# A helical minibinder against the P domain of neuroendocrine convertase 1

The starting design is an 84-residue minibinder that lays its first helix across strands and loops of the P/Homo B domain of mouse neuroendocrine convertase 1. Every structure and outcome here is computed, not measured.

Target: NVPEKKECVVKDNNFEPRALKANGEVIVEIPTRACEGQENAIKSLEHVQFEATIEYSRRGDLHVTLTSAVGTSTVLLAERERDTSPNGFKNWDFMSVHTWGENPVGTWTLKITDMSGRMQNEGRIVNWKLILHGTSSQ

Starting binder: MSKREKLRKIYYTLGNRVQEVEIGIELDDPEEQREYLKEYEKLLERALEEARREEEEYKEDENLRKLIKKGEKILKKVRKLRRR

Here is the predicted structure of the unmutated complex.
Amino acid sequence: NVPEKKECVVKDNNFEPRALKANGEVIVEIPTRACEGQENAIKSLEHVQFEATIEYSRRGDLHVTLTSAVGTSTVLLAERERDTSPNGFKNWDFMSVHTWGENPVGTWTLKITDMSGRMQNEGRIVNWKLILHGTSSQ
Amino acid sequence: MSKREKLRKIYYTLGNRVQEVEIGIELDDPEEQREYLKEYEKLLERALEEARREEEEYKEDENLRKLIKKGEKILKKVRKLRRR
């Protein structure tokens, strides 16, 4: 007997694109109650998706980490020296299973860094959504 | 291995393989792309085969089905790229 799978989409309809910093970091805080009080409330996570549109001059220079409400960090994207693409990520579906079993309520943190030393790099995080998959019971 | 732990492992393996191949498809240098995709195409094929064998046990998990379909679509795209 497996509880019915539920999906809670966390987004910020008022999110304004944020410039990404060459040789620096950007932090996006994502508070959520994980659809508490609704039919699709999530109390025990399975996989988590982070869907994002990110523009960047050289996307292989980016490092992206998602940290859960309880402090579990997932590297969604590591630096890739061979990936010189200027095309960014368009509605790109990153996934984590590192938070399996956690309660998702609280503030999640997305951190995007560029530590390449390429001071001419530029870009922005345009939009995102955090998709919580799991169950309403443990 | 429990049913839930096996499911987590399937998502982990297939999800990683899909992302690895998706990134490779967008590499700008054709020779680097071809070298990168040569190994990861095989890894994605294996991950898809394993996930398909488990598909009936987890048939009510629509997200697993979606991930498998995404992997199949990406694998077709890689095969087209490597034929050129």
């Amino acid at each position: 007997n497996v509880p019915e799978k539920k999906e809670c989409v966390v987004k910020d309809n008022n999110f304004e694109p944020r410039a990404l910093k060459a040789n620096g970091e950007v932090i996006v805080e994502i508070p959520t109650r994980a659809c508490e009080g609704q039919e699709n409330a999530i109390k025990s996570l399975e996989h988590v998706q982070f869907e994002a549109t990110i523009e960047y001059s050289r996307r292989g220079d980016l490092h992206v980490t998602l940290t859960s409400a309880v402090g579990t960090s997932t590297v969604l994207l590591a630096e890739r020296e061979r990936d010189t693409s200027p095309n960014g990520f368009k509605n790109w579906d990153f996934m984590s299973v590192h938070t399996w079993g956690e309660n998702p309520v609280g503030t999640w943190t997305l951190k995007i860094t560029d530590m390449s030393g390429r001071m001419q790099n530029e870009g922005r995080i345009v939009n995102w959504k955090l998709i919580l998959h799991g169950t309403s019971s443990q | 291995m429990s049913k839930r732990e096996k499911l987590r492992k399937i998502y982990y393996t297939l999800g990683n393989r899909v992302q690895e191949v998706e990134i490779g498809i967008e590499l700008d240098d054709p020779e680097e792309q071809r070298e990168y995709l040569k190994e990861y195409e095989k890894l994605l094929e294996r991950a898809l085969e394993e996930a398909r064998r488990e598909e009936e046990e987890y048939k009510e998990d629509e997200n697993l089905r979606k991930l498998i379909k995404k992997g199949e679509k990406i694998l077709k795209k890689v095969r087209k790229l490597r034929r050129r």

Early in that helix, binder Leu7, Arg8, Tyr11 and Tyr12 cover a patch formed by target His47, Met95, Val97 and Trp100. Further along, binder Glu22, Ile23 and Glu26 gather around target Trp92, and the following loop reaches target Asp83. The other helices contribute at the edges.

## The contact face of the first helix

The first mutant is Leu7Trp/Gln19Tyr. In the parent, meaning the best design so far, Leu7 rests on target Trp100 and Gln19 hydrogen-bonds to the backbone of target Leu76. The predicted interaction loses a great deal of strength. The binder has no reliable placement; the larger rings may not fit, but neither can be blamed alone.

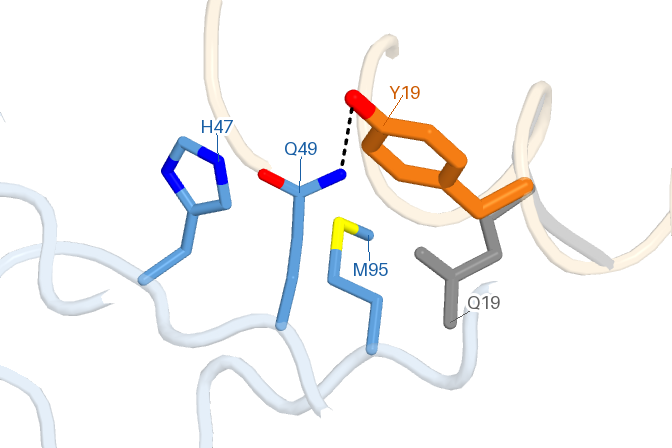
Gln19Tyr near target His47, Gln49 and Met95, parent superposed on mutant, with the old side chain gray, the new one orange and target residues blue. Each close-up shows one of several predicted models, with close polar atoms joined by dashes; the discussion ignores those that don't recur across predictions.

Arg8Ile/Asp28Leu replaces an arginine that lies against target Val97 and Trp100 and hydrogen-bonds to the Val97 backbone, plus an aspartate that grazes target Thr84, Ser85 and Pro86. The pair is computed to reduce affinity. The binder shifts, putting Ile8 against target Glu46 and Trp100, while Leu28 stays peripheral. Binder Leu7, Tyr11 and Gln19 all lose contacts, which probably accounts for the cost.

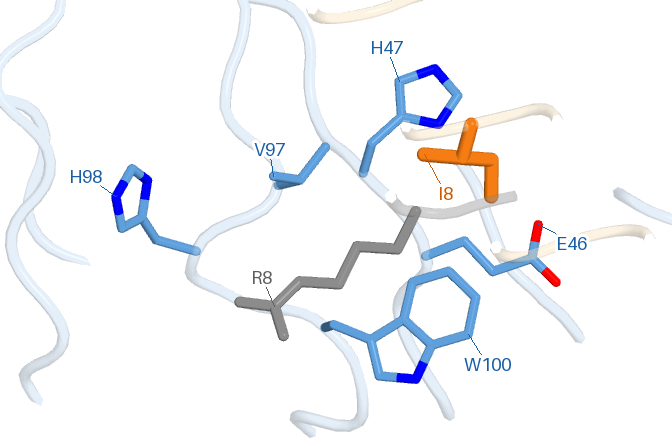
Arg8Ile with target Glu46, His47, Val97, His98 and Trp100.

Arg8Ile/Glu26Trp repeats the isoleucine and replaces a glutamate that leans on target Trp92 and forms a salt bridge with target Arg59. In the prediction, this change seems to hurt badly. No dependable complex emerges, so lost charge pairing and excess bulk at binder position 26 are only suspects.

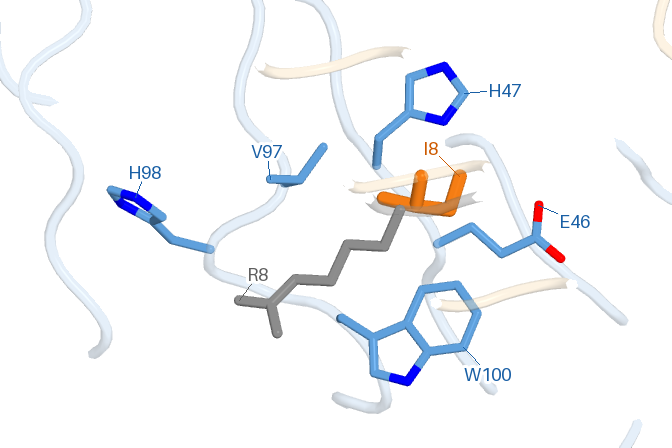
Arg8Ile beside target Glu46, His47, Val97 and Trp100.

Arg8Val/Glu22Leu alters the arginine on target Val97 and Trp100 and the glutamate on target Trp92. It is unfavorable for modelled binding. Both new side chains keep those partners, but valine cannot make the arginine's hydrogen bond, and binder Leu7 comes off target Trp100. Valine may be too small to hold this patch together.

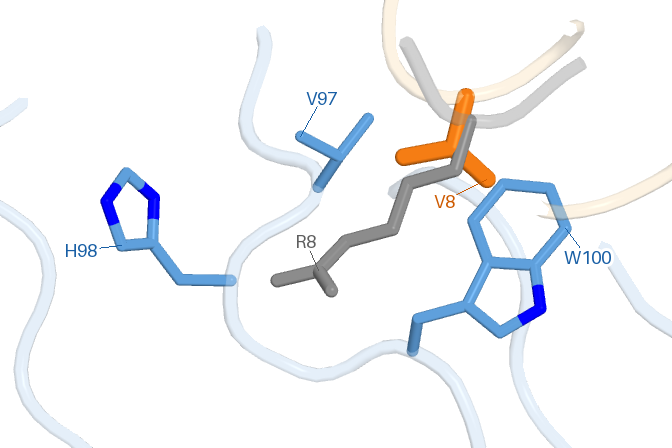
Arg8Val with target Val97, His98 and Trp100.

Leu7Asn/Arg8Leu changes neighbours that both touch target Trp100. Put simply, this binder is expected to stick far less tightly. Its position on the target is uncertain, though putting a polar amide beside the indole while removing the arginine's hydrogen bond could plausibly undo the patch.

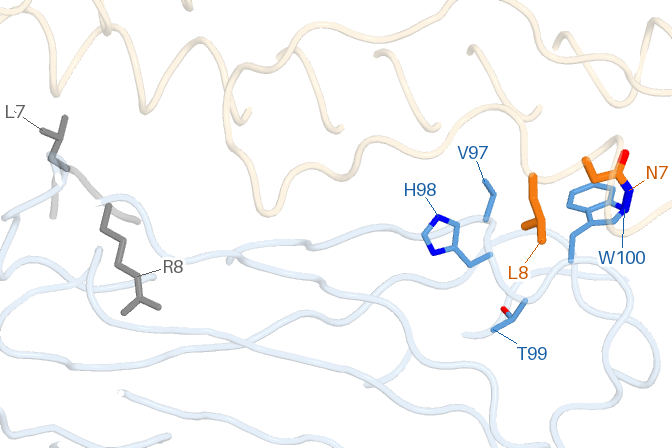
Leu7Asn/Arg8Leu near target Val97, His98, Thr99 and Trp100, parent superposed on mutant.

Arg8Ile/Glu22Trp again edits the arginine on target Val97 and Trp100 and the glutamate on target Trp92. The modelled interaction gains strength, and this mutant becomes the parent. Ile8 and Trp22 retain those partners, binder Gln19 settles against target Trp92 and Phe94, and binder Arg4 loses its salt bridge to target Glu46. Since Ile8 also appeared in weaker mutants, the added packing around Trp22 is the likelier source of the gain, though neither edit is isolated.

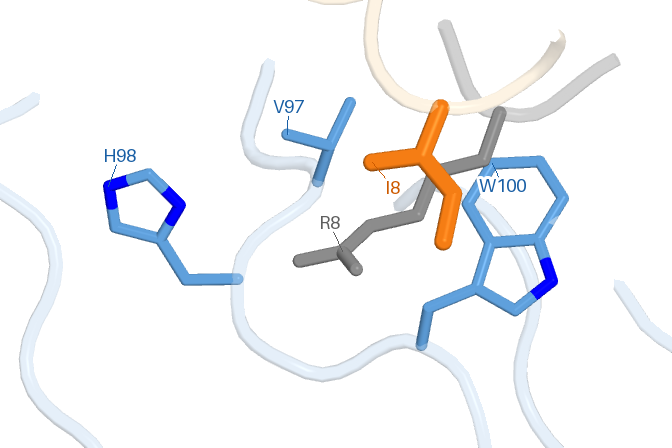
Arg8Ile with target Val97, His98 and Trp100.

## The patches around target Trp100 and Trp92

Ile8Arg/Trp22Leu restores arginine where isoleucine meets target Val97 and Trp100, and shrinks the residue on target Trp92. It is about neutral for predicted binding, so the parent stays. Both positions keep their partners; binder Arg4 regains its salt bridge while Gln19 loses its new packing, perhaps an even trade. This sequence differs from the weaker Arg8Val/Glu22Leu mutant only at position 8, which points to valine as the liability there.

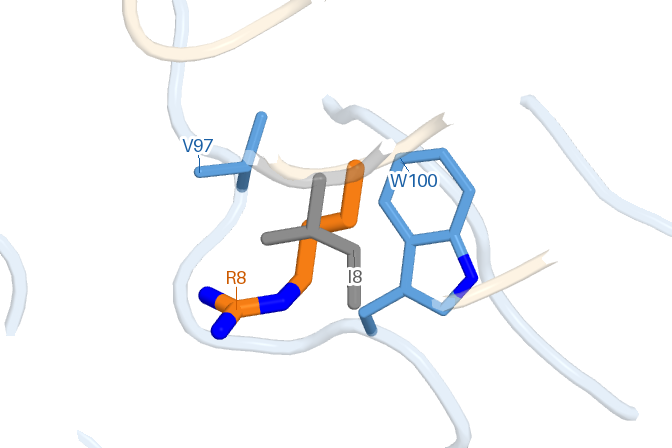
Ile8Arg with target Val97 and Trp100.

Trp22Leu/Glu26Phe replaces the tryptophan on target Trp92 and the glutamate paired with target Arg59. The binder is predicted to hold on much less tightly. It cannot be placed with confidence, but Leu22 was just tolerated, so suspicion falls on Phe26.

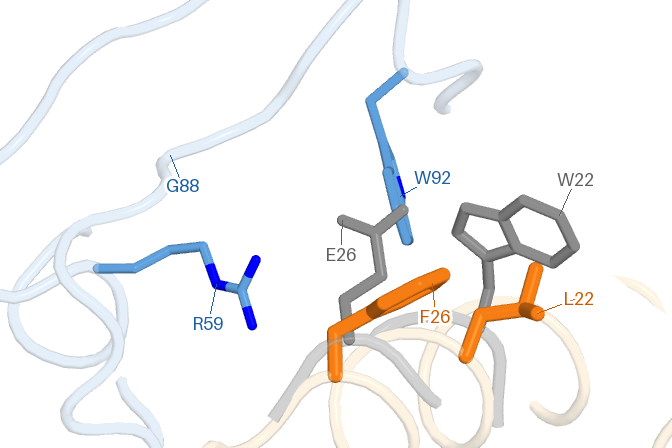
Trp22Leu/Glu26Phe with target Arg59, Gly88 and Trp92.

In Arg4Glu/Ile8Arg, the outgoing arginine hydrogen-bonds to the backbone of target Trp100, and the isoleucine contacts target Val97 and Trp100. The computed effect is affinity-enhancing, and both edits carry forward. Glu4 lies against target Trp100 and hydrogen-bonds to it, while Arg8 recovers its bond to the target Val97 backbone. Together these interactions apparently outweigh placing Glu4 near another acid, target Glu46.

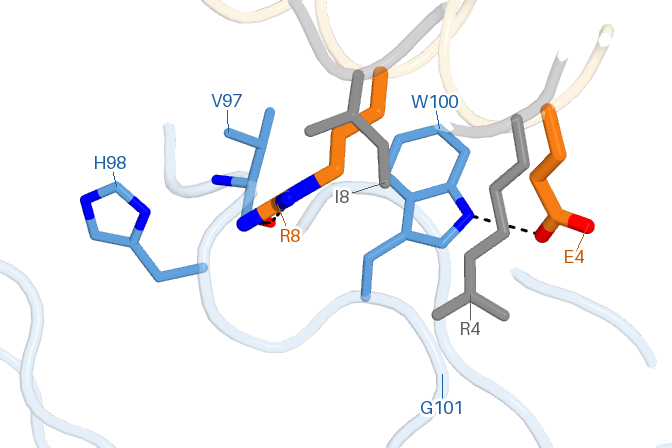
Arg4Glu/Ile8Arg with target Val97, His98, Trp100 and Gly101.

## From mid-helix to the binder's loop

Glu26Asp/Leu27Tyr shortens the acid paired with target Arg59 and enlarges the loop residue touching target Asp83. The predicted interaction keeps roughly the strength of the parent, which is retained. Asp26 preserves the salt bridge and adds a backbone hydrogen bond with target Ser85, and Tyr27 stays on target Asp83. Binder Ile23 and Asp28 gain packing, but Gln19 leaves target Trp92 and Phe94, so gains and losses may cancel.

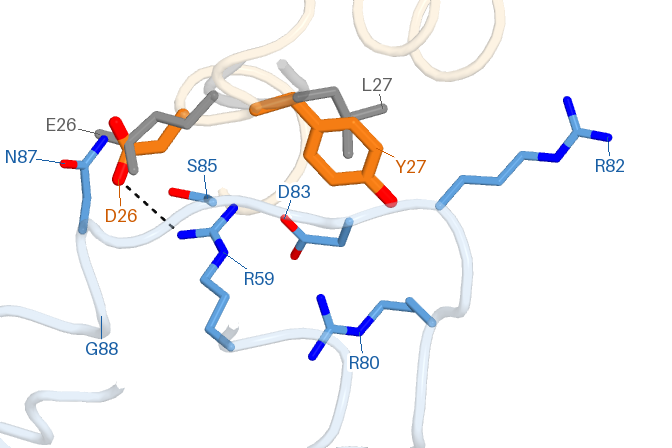
Glu26Asp/Leu27Tyr with target Arg59, Arg82, Asp83 and Ser85.

Gly15Leu/Val18Ile adds bulk mid-helix, where the glycine only brushes target Met95 and the valine skims target Trp92. The change appears to hurt modelled binding severely. Leu15 reaches target Met95 and Val97, but Ile18 finds no lasting partner, and the binder moves, costing Glu4 its hydrogen bond and Leu7 its contact with target Trp100. Glycine probably lets the helix lie close, whereas leucine acts as a wedge.

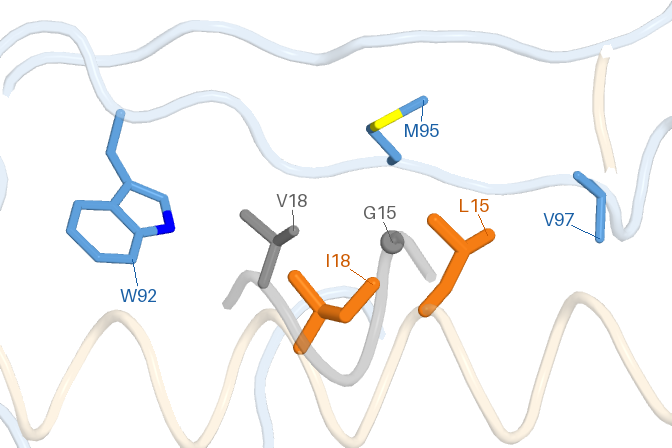
Gly15Leu/Val18Ile with target Trp92, Met95 and Val97.

Ile23Arg/Glu26Phe removes an isoleucine that contacts target Arg80 and makes a backbone hydrogen bond to target Arg59, along with the glutamate paired with that same Arg59. It is strongly unfavorable for predicted binding. There is no trustworthy arrangement to inspect, but adding a positive charge and removing a negative one beside these arginines is likely to be repulsive.

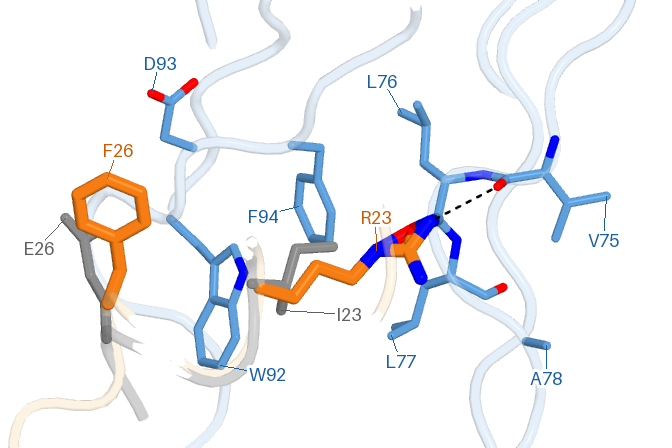
Ile23Arg/Glu26Phe near target Leu76, Leu77, Trp92 and Phe94, parent superposed on mutant.

Trp22Glu/Leu27Tyr returns the residue on target Trp92 to glutamate and replaces the leucine on target Asp83. This binder is expected to stick slightly more tightly, and it becomes the parent. Tyr27 now spans target Arg82 and Asp83, binder Glu22 and Glu26 both rest on target Trp92, and binder Asp28 meets target Ser85. Binder Gln19 gives up target Trp92 and Phe94, which may be why the broader loop contact brings so little net gain.

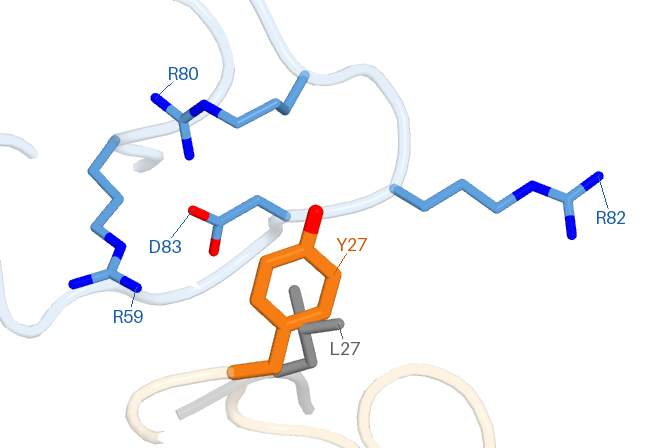
Leu27Tyr with target Arg59, Arg80, Arg82 and Asp83.

## Both ends of the first helix

Glu22Leu/Glu26Phe swaps the glutamates lying against target Trp92 for hydrophobic residues. The computed interaction is far weaker than the parent's. Both replacements still touch that ring, and Phe26 makes a backbone hydrogen bond to target Arg59, but binder Ile23 loses its own bond to that arginine and binder Asp61 loses its salt bridge to target Lys5. The phenyl ring may disturb the seating of the binder, with effects well beyond its own site.

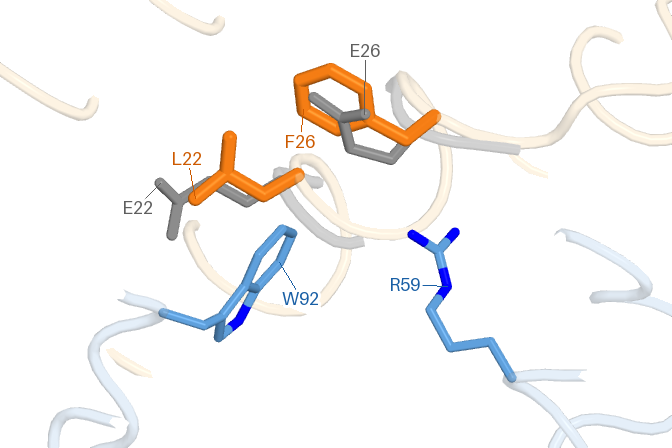
Glu22Leu/Glu26Phe with target Arg59 and Trp92.

Arg8Thr/Ile23Tyr changes the arginine on target Val97 and Trp100 and the isoleucine nestled against target Arg80 and Trp92. The prediction is sharply affinity-reducing. No convincing complex forms in the calculation. Threonine is probably too short for the arginine's hydrogen bond and tyrosine may crowd its site, but the effects cannot be separated.

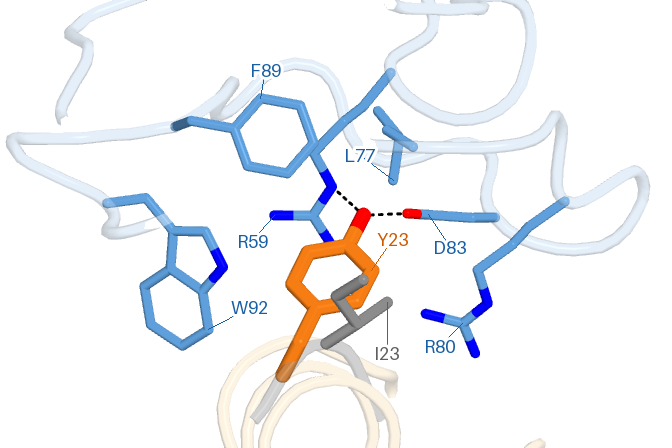
Ile23Tyr with target Arg59, Leu77, Arg80, Phe89 and Trp92.

Glu4Phe/Tyr27Leu replaces the glutamate hydrogen-bonded to target Trp100 and the tyrosine on target Arg82 and Asp83. The change seems to do great harm to predicted binding. Phe4 makes only glancing contact, Leu27 keeps just target Asp83, and binder Ile23 loses its backbone bond to target Arg59. Loosening both ends at once could explain the size of the drop.

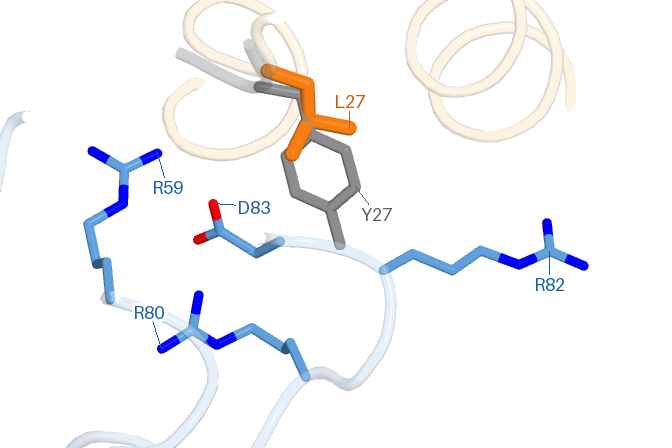
Tyr27Leu with target Arg59, Arg80, Arg82 and Asp83.

## The interface as a whole

The best design is the Trp22Glu/Leu27Tyr mutant. With positions 8 and 22 back to their original residues, it differs from the start only by Arg4Glu/Leu27Tyr, yet its predicted binding is far better and its interface is modelled with confidence.

Final binder: MSKEEKLRKIYYTLGNRVQEVEIGIEYDDPEEQREYLKEYEKLLERALEEARREEEEYKEDENLRKLIKKGEKILKKVRKLRRR

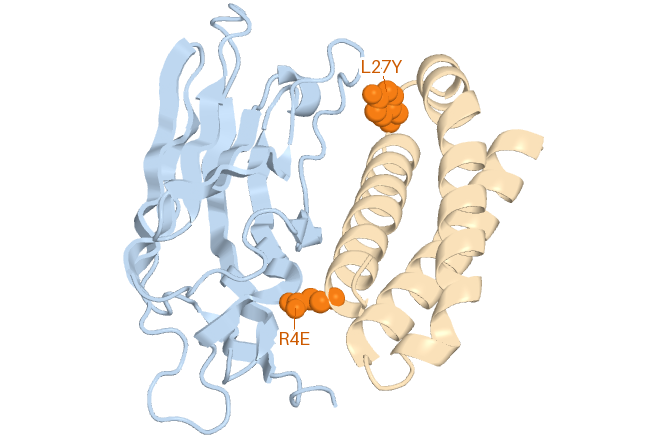
The final complex, with the target pale blue, the binder pale orange and the Arg4Glu and Leu27Tyr side chains as orange spheres.

The predictions favor a helix held at both ends and lying close in the middle. Around target Val97 and Trp100, they favor hydrophobic packing from binder Leu7, Tyr11 and Tyr12, secured by hydrogen bonds from Glu4 and Arg8. Isoleucine can serve at position 8 in one setting, whereas valine does worse than arginine. Mid-helix, the favored design keeps a tiny Gly15 and a polar Gln19 that bonds to the backbone of target Leu76.

Around target Trp92 and the nearby arginines, binder position 22 is permissive, accepting glutamate, leucine or tryptophan. The predictions prefer isoleucine at 23 and an acid at 26, although the final Glu26 rests on target Trp92 without a salt bridge. Binder Tyr27 covers target Arg82 and Asp83. At the margins, binder Glu32 pairs with target Arg82, binder Asp61 with target Lys5, and binder Asn63 hydrogen-bonds to target His133.

The clearest thing to avoid is an aromatic residue at binder position 26: it was never tried alone, but every mutant carrying one is predicted to bind far more weakly. Extra bulk at 7, 15, 19 or 23, a polar residue at 7, a positive charge at 23 and phenylalanine at 4 are also suspect, each on the thinner evidence of paired edits.